Interviewer: What is the target, and where is its site?

Designer: It is an iron transporter from Pseudomonadota, and the site spans several strands and neighbouring loops. All structures and binding outcomes here are computed, not measured.

Interviewer: The target sequence is: MKTSTRAFTAAAMLTGSLVLAGHAIAGEVVVGEPVEKHGMEIGAVYLQPVMMTPELPGMGEKDIHLEADIAALPGNNNGAGAWVPYLGITFTLTKDGSDWSRTGAFMPMVASDGPHYGANIKLDGPGKYHVVYHIDPPPYQGFYRHKDKETGVGKWWVPFDVEWDFAYVGTGKKGGY

The starting 70-residue minibinder is: MLYEITLEAFESFVENGGDLEFLRGNIQGMLYYVADYLEKNGYAFTLKELREARKIFRELIEEYEEEEEE

Predicted starting complex, target first:
């Protein structure tokens, strides 16, 4: 008459489901330490160029897929942990010791690990680069907010920049893609 | 000169079968395409000029669509 034995049917917690937790960042190279600004954690990574749709013609060969990974922090209008949509992000890249530069724009898109901003970019070979992300707030992309007392959220911020230095070592090397 | 260069980018987009309907509402896609076209063809530009070129590109889409309605 003892209920002493707990059938610790263990728990089929041993499935391989954990592999699908969405933390696989295989192939991504961190551009620099994430920064916090205006209630967002802003990171930059790159990986190999990716196929995207809708297709834009004439893009040619690229070297990397550069990403801006933006997540809301507590106090952000989008709620903590959410992806922040409707950012207008442009960038400027320069290479140390060179007059090479690139200016371009990121598109919003979604991959197997979730939404991000990114673009396929042609670099100028291995070397040290400097990147500046120019970030416009959601209203500039047509994103409205409520402003009434019961459902409203706070004002957006003005455009701002974040920047990093990073090394690109080329295809097939550590730090490359 | 920015107009003529942007017209080149526009004509290239159309000649290569690009989807103008998709791009018409896609601010970032236009910026991305125009920047790529300008840079790979050796044109130097600032962010301000890129933004101006995007506006020109949008106008060219509108003009193209009006001509196609005839």
């Amino acid at each position: 008459m003892k209920t002493s034995t707990r059938a610790f049917t263990a728990a089929a917690m041993l499935t391989g489901s954990l592999v699908l937790a969405g933390h696989a960042i295989a192939g991504e190279v961190v551009v620099g330490e994430p920064v916090e600004k205006h209630g967002m954690e802003i990171g930059a990574v790159y990986l190999q160029p990716v196929m995207m749709t809708p297709e834009l013609p004439g893009m040619g060969e690229k070297d990397i897929h550069l990403e801006a990974d933006i997540a809301a922090l507590p106090g952000n209008n989008n709620g903590a942990g959410a992806w922040v949509p409707y950012l207008g992000i442009t960038f400027t890249l320069t290479k140390d010791g060179s007059d090479w530069s690139r200016t371009g724009a990121f598109m919003p898109m979604v991959a197997s690990d979730g939404p991000h901003y990114g673009a396929n970019i042609k670099l100028d070979g291995p070397g040290k680069y400097h990147v500046v992300y120019h970030i416009d707030p959601p209203p500039y992309q047509g994103f409205y907010r409520h402003k009434d007392k019961e459902t409203g959220v706070g004002k957006w911020w003005v455009p701002f920049d974040v920047e990093w230095d990073f090394a690109y070592v080329g295809t097939g090397k550590k730090g490359g893609y | 000169m920015l107009y003529e260069i942007t017209l080149e980018a526009f004509e290239s987009f159309v000649e290569n079968g690009g989807d103008l309907e998709f791009l018409r509402g896609n601010i970032q896609g236009m910026l991305y395409y125009v920047a790529d076209y300008l840079e790979k063809n050796g044109y130097a530009f600032t962010l301000k000029e890129l933004r101006e070129a995007r506006k020109i590109f949008r106008e060219l889409i509108e003009e193209y669509e009006e001509e196609e309605e005839e």

The first trial puts asparagine in place of Phe45, a binder loop residue resting on target Thr103. A help, a hindrance, or neither?

Designer: Neither, in the prediction. Asn45 hydrogen-bonds to that threonine, perhaps offsetting the lost packing. The starting sequence remains the working design.

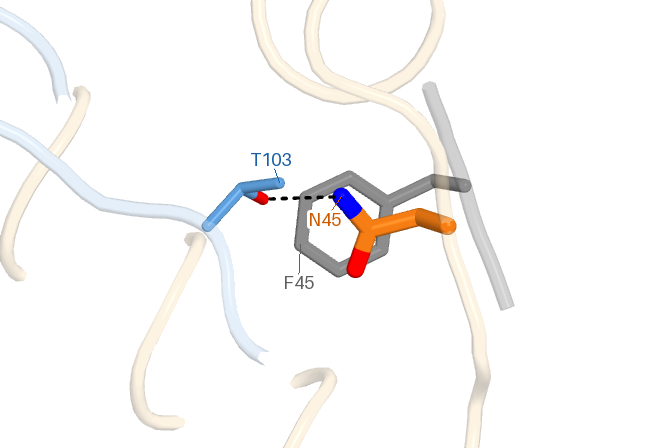
Asparagine in place of Phe45 beside target Thr103, with the old side chain gray, the new one orange and the target blue. Throughout, dashed lines are the polar contacts of just the one model drawn; only those that persist from model to model count as bonds in the text.

Interviewer: Helix 4 takes isoleucine in place of Leu47 and lysine in place of Arg51. The leucine touches target Thr90, Thr103 and His134, and the arginine pairs with target Asp136. Is binding tighter?

Designer: Yes, it is predicted tighter, and both swaps enter the working design. Ile47 lies against target Thr90, Phe91, Thr92 and His134, while Lys51 preserves the salt bridge. Isoleucine's branching may suit these strands, though neither swap is tested alone.

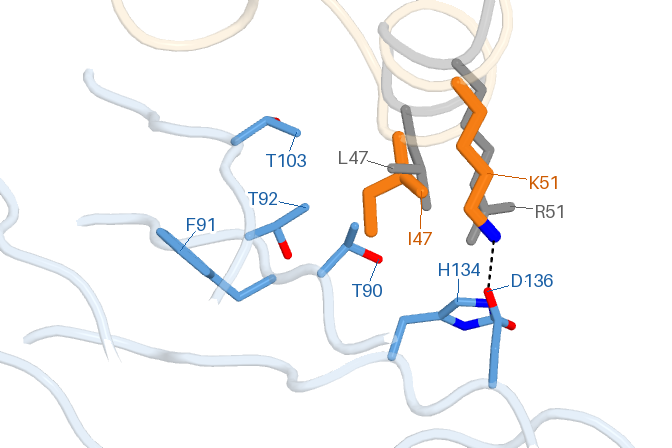
Isoleucine in place of Leu47 and lysine in place of Arg51, near target Thr90, Thr92, His134 and Asp136.

Interviewer: Gln28, in helix 3, hydrogen-bonds to the target's Ile89 and Phe106 backbones and Gln141, and touches its Met107 and Pro108. Is tyrosine in place of Gln28 worth keeping?

Designer: No, predicted binding declines. Tyr28 keeps the packing and bonds to the target's Leu87 backbone, but that probably fails to replace the bonds of glutamine's amide, which both donates and accepts.

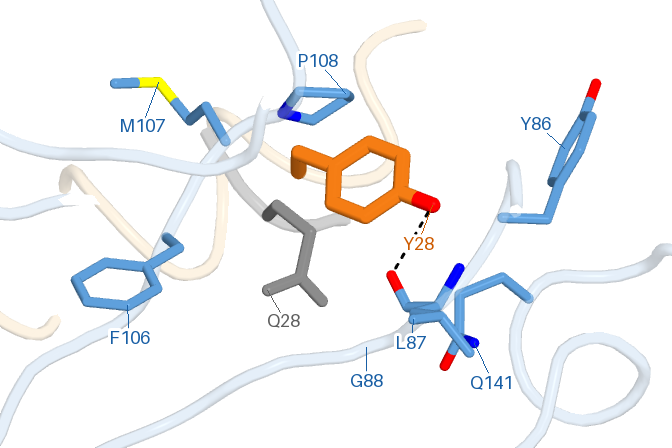
Tyrosine in place of Gln28, near target Leu87, Phe106, Met107 and Gln141.

Interviewer: Next come leucine in place of Phe13 in helix 1, tyrosine in place of Leu23 in helix 2, and phenylalanine in place of Tyr32 in helix 3. Phe13 touches target Pro57, and Leu23 target Leu56. Tyr32 meets target Met59, Met107 and Ala119 and bonds to the Gly58 backbone. Is binding unchanged?

Designer: No, modelled binding goes down. Leu13 and Tyr23 only graze the target loop, while Phe32 packs without the hydrogen bond. Any of these could contribute.

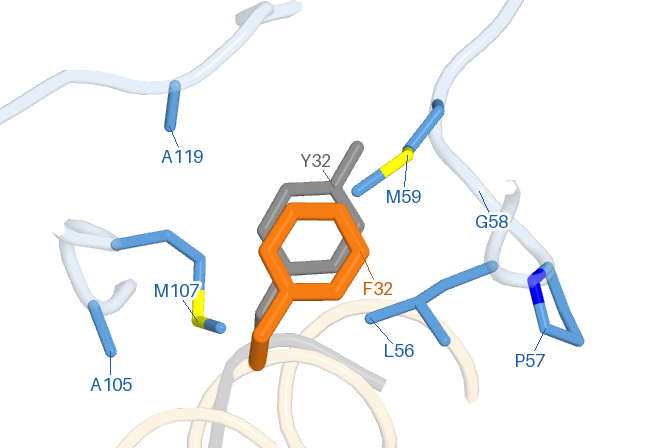
Phenylalanine in place of Tyr32, near target Leu56, Gly58, Met59 and Met107.

Interviewer: Helix 3 takes isoleucine in place of Tyr33, which touches target Pro57, and threonine in place of Asp36, which meets target Gly58 and pairs with Lys62. Which way does binding move?

Designer: Sharply downward, by prediction. Ile33 touches target Leu56, and Thr36 hydrogen-bonds to target Lys62. Losing the ring, the charge or both may be responsible.

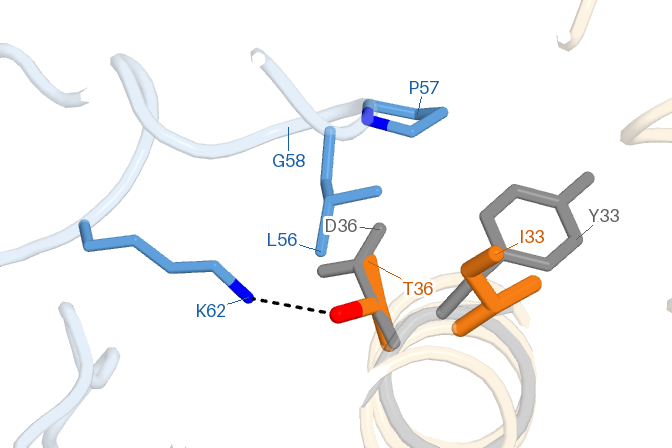
Threonine in place of Asp36 and isoleucine in place of Tyr33, near target Leu56, Pro57 and Lys62.

Interviewer: Consider leucine in place of Ile27, which brushes target Gln141 from helix 3, asparagine in place of Tyr32 by the target methionines, and leucine in place of Phe45 on target Thr103. Does affinity mature?

Designer: No, predicted affinity erodes. Leu27 has no lasting contact, and Leu45 keeps only a backbone bond to the threonine. Asn32 bonds to the target's Ala105 backbone but leaves its Met59 and Ala119. Reduced packing is a plausible cause.

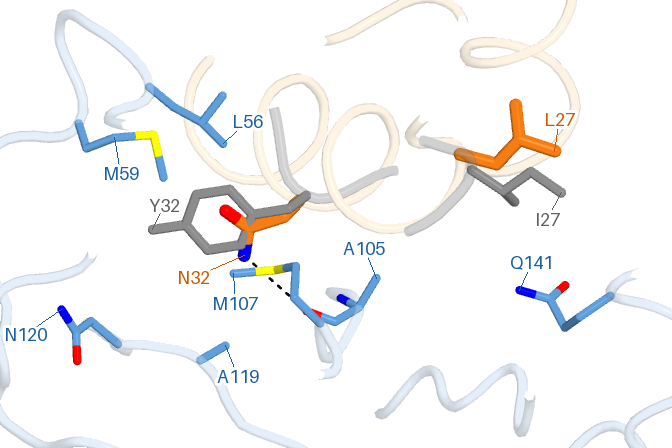
Asparagine in place of Tyr32 and leucine in place of Ile27, near target Met59, Ala105, Met107 and Gln141.

Interviewer: What is your verdict on phenylalanine in place of Tyr32 alone, where the tyrosine bonds to target Gly58?

Designer: A predicted hindrance. Phe32 nestles against target Leu56, Met59, Met107 and Ala119, but makes no hydrogen bond. Only the hydroxyl differs, suggesting that a polar tip is useful beside this greasy patch.

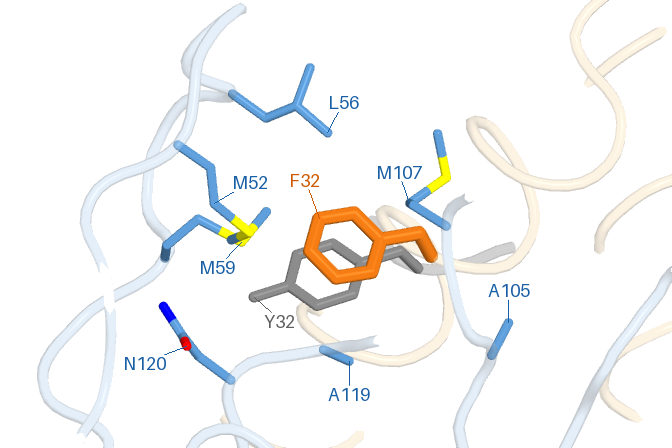
Phenylalanine in place of Tyr32, near target Leu56, Met59, Met107 and Ala119.

Interviewer: This trial combines tyrosine in place of Gln28, which bonds to target backbone, glutamate in place of Lys40, which skims target Gly58 from helix 3, and histidine in place of Phe45 on target Thr103. Does it bind more tightly?

Designer: No, computed binding is weaker. Glu40 forms salt bridges with target Lys62, Arg102 and Lys122, and His45 bonds to the threonine. Tyr28 again trades glutamine's bonds for target Leu87, which may outweigh those gains.

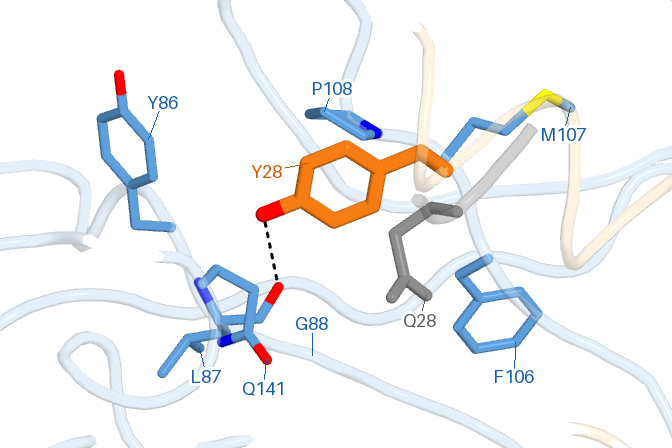
Tyrosine in place of Gln28, near target Leu87, Met107 and Pro108.

Interviewer: Now take arginine in place of Phe22, which lies on target Pro54 and Leu56 from helix 2. With it come phenylalanine in place of Gln28 and aspartate in place of Tyr32, both neighbours of target Met107. Worth keeping?

Designer: Not especially; predicted binding barely changes. Arg22 grazes target Pro54, Asp32 touches only the methionine, and Phe28 covers target Gly88, Met107, Pro108 and Gln141. The contacts don't explain why the lost bonds cost so little.

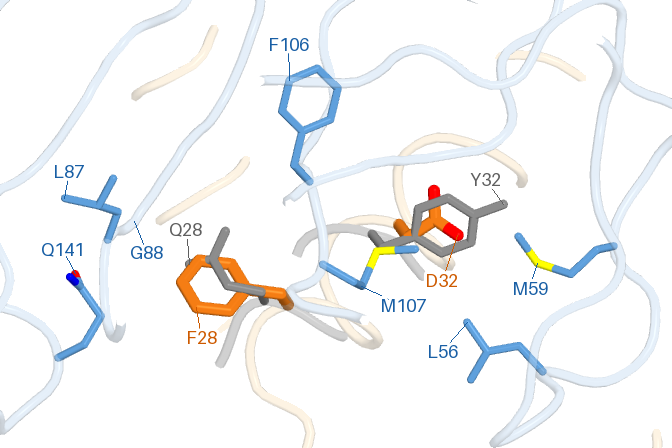
Phenylalanine in place of Gln28 and aspartate in place of Tyr32, near target Gly88, Met107 and Gln141.

Interviewer: What about tryptophan in place of Phe22 and lysine in place of Tyr33? The old rings meet target Pro54, Leu56 and Pro57. Does binding stay the same?

Designer: No, predicted binding drops steeply. The variant cannot be placed reliably on the target, so contacts offer no explanation.

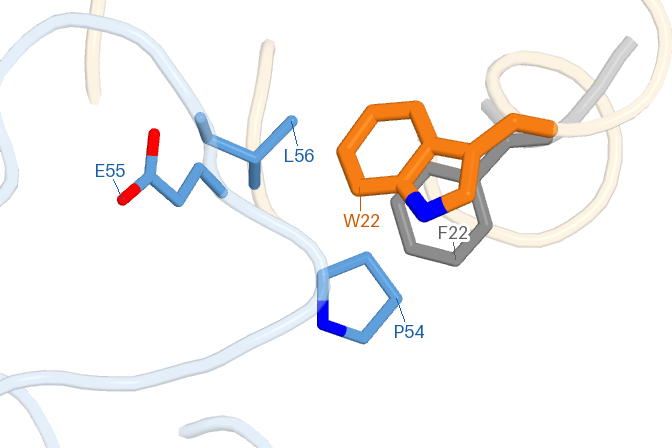
Tryptophan in place of Phe22, with the variant laid onto the earlier design's pose, near target Pro54, Glu55 and Leu56.

Interviewer: Then there is glycine in place of Leu23, on target Leu56, and glutamine in place of Tyr32, by the target methionines. Where does binding go?

Designer: Downward, in the model. Gly23 makes no consistent contact. Gln32 bonds to the target's Ala105 backbone and touches its Met107, but not Met59. Lost packing may matter, and glycine can also loosen a helix.

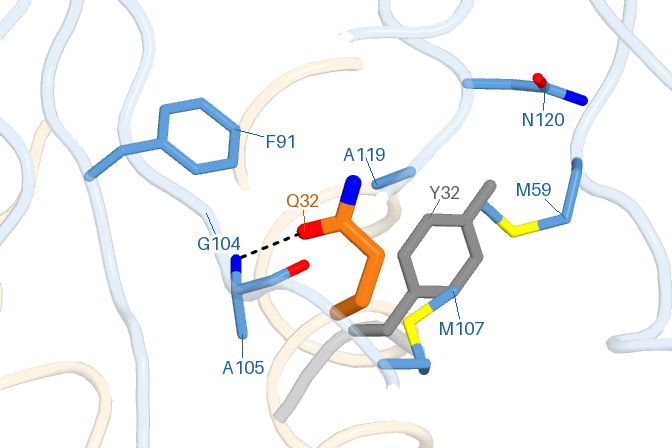
Glutamine in place of Tyr32, near target Met59, Ala105 and Met107.

Interviewer: Glu39, in helix 3, leans on target Arg102 and forms a salt bridge with it. Does asparagine in place of Glu39 mature affinity?

Designer: Yes, predicted affinity rises, and the swap joins the working design. Asn39 still touches the arginine and bonds to the target's Thr103 backbone, so a short amide may fit this strand better. Meanwhile, binder Tyr32 loses its bond to target Gly58 and gains contact with target Met52.

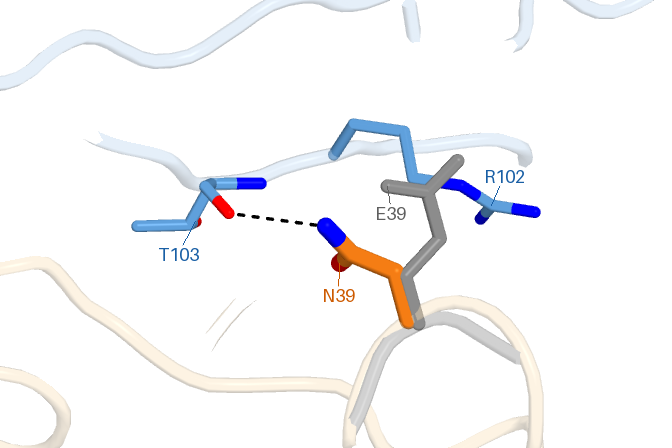
Asparagine in place of Glu39, with the earlier binder laid onto the variant's pose, near target Arg102 and Thr103.

Interviewer: Tyr33 now touches target Leu56 and Met59, while Asp36 meets that methionine and pairs with target Lys62. Do phenylalanine in place of Tyr33 and tyrosine in place of Asp36 help or hinder?

Designer: They are predicted to hinder greatly, and no dependable bound arrangement emerges. A bulky ring replacing the lysine's charge partner could be the trouble, but neither swap is isolated.

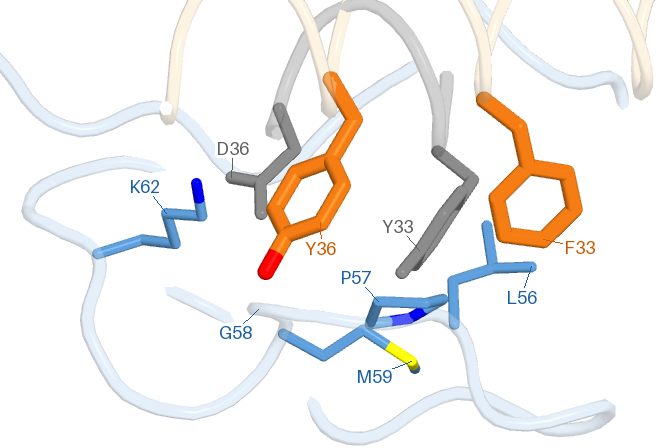
Tyrosine in place of Asp36 and phenylalanine in place of Tyr33, near target Leu56, Met59 and Lys62.

Interviewer: Next are alanine in place of Gly29, which skims target Leu56 and Met107 from helix 3, glutamate in place of Lys40, now bonded to the target's Gly58 backbone, and glutamate in place of Lys48, which has no regular partner from helix 4. Is binding tighter?

Designer: Yes, as modelled, and the working design takes all three. Ala29 still only skims, Glu40 brushes target Arg102 and Lys122, and Glu48 stays unengaged. Binder Tyr32 regains a bond to the target's Asn120 backbone. Alanine may steady the helix and negative charge may suit the basic patch, but the contacts don't settle it.

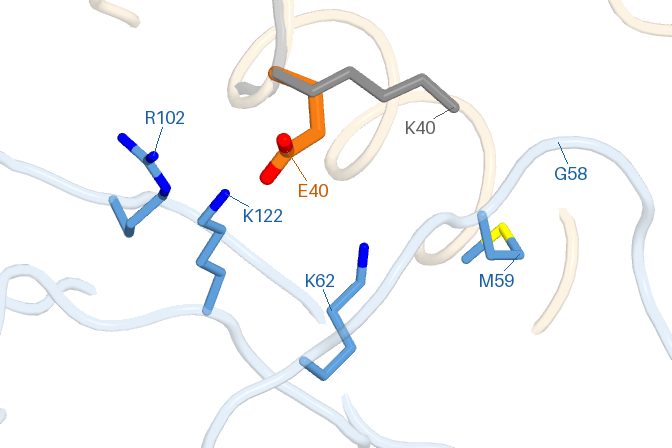
Glutamate in place of Lys40, near target Gly58, Lys62, Arg102 and Lys122.

Interviewer: Would you keep methionine in place of Phe13, on target Pro57, with isoleucine in place of Ala29, just touching target Leu56 and Met107?

Designer: No, predicted binding declines severely. Met13 keeps the proline and Ile29 presses on both its neighbours, but binder Gln28 and Tyr32 lose some packing. Crowding by isoleucine is possible, though methionine may share the blame.

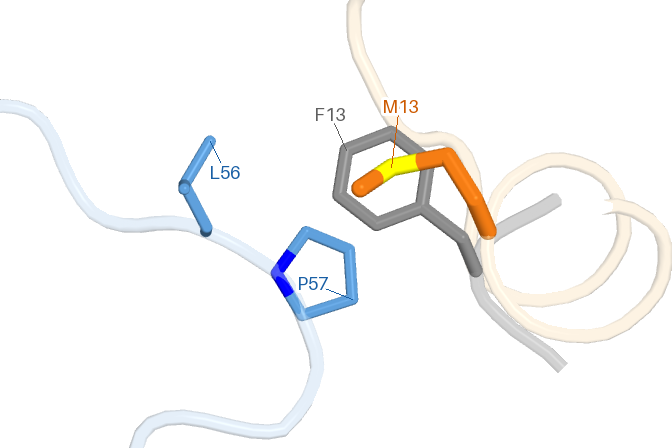
Methionine in place of Phe13, near target Leu56 and Pro57.

Interviewer: Consider tyrosine in place of Phe22, on target Pro54 and Leu56, tyrosine in place of Gln28, bonded to target backbone, and glutamine in place of the binder's Glu68, unengaged in helix 4. Is binding unchanged?

Designer: No, computed binding falls. Tyr22 keeps its partners, Gln68 stays free, and Tyr28 again bonds to target Leu87. Tyr28 is the likeliest cause, given its effect alone.

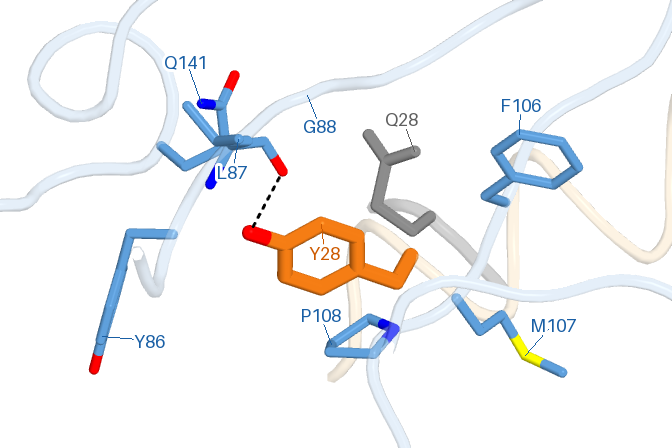
Tyrosine in place of Gln28, near target Leu87, Met107, Pro108 and Gln141.

Interviewer: Gln28 still bonds to target Ile89, Phe106 and Gln141 and touches Met107. In what direction, if any, does leucine in place of Gln28 move binding?

Designer: Far downward, by prediction. Leu28 touches only target Pro108. It offers neither the amide's bonds nor the broader packing of the aromatic replacements, which may explain the larger loss.

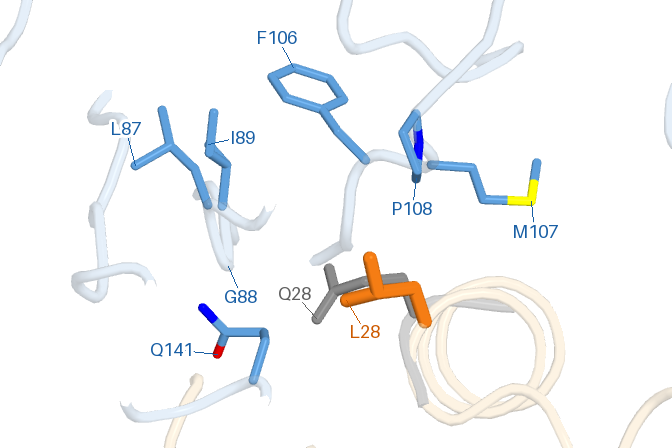
Leucine in place of Gln28, near target Ile89, Phe106, Pro108 and Gln141.

Interviewer: Which design comes out best overall?

Designer: The one carrying Ala29, Asn39, Glu40, Ile47, Glu48 and Lys51. It is predicted to bind far better than the start, with a confidently modelled interface.

Its sequence is: MLYEITLEAFESFVENGGDLEFLRGNIQAMLYYVADYLNENGYAFTIEELKEARKIFRELIEEYEEEEEE

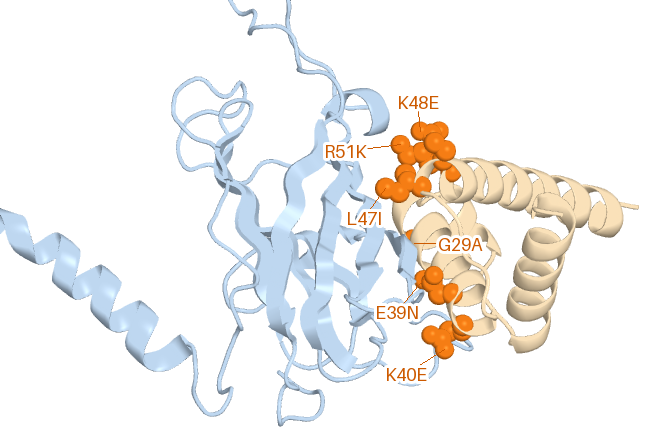
The whole final complex, with the target pale blue, the binder pale orange and side chains that differ from the start as orange spheres.

Interviewer: What does this target want from a binder?

Designer: The predictions favor a helix 3 that combines packing with hydrogen bonds to the target's backbone. That means amides at 28 and 39, and tyrosine at 32, lying among the target methionines and bonding to its Asn120. Asp36 and Lys51 supply opposite charges to target Lys62 and Asp136. The rings of Phe13, Phe22 and Tyr33 cover the target loop from Pro54 to Met59, while branched Ile47 and Leu50 lie on its strands. Position 45 accepts phenylalanine or asparagine.

They disfavor leucine or tyrosine at 28 and removing Tyr32's hydroxyl, although one combined replacement of both positions is tolerated. Less certainly, since these swaps come in groups, they favor a small residue at 29, leaving Tyr33 and Asp36 intact, and acidic residues at 40 and 48.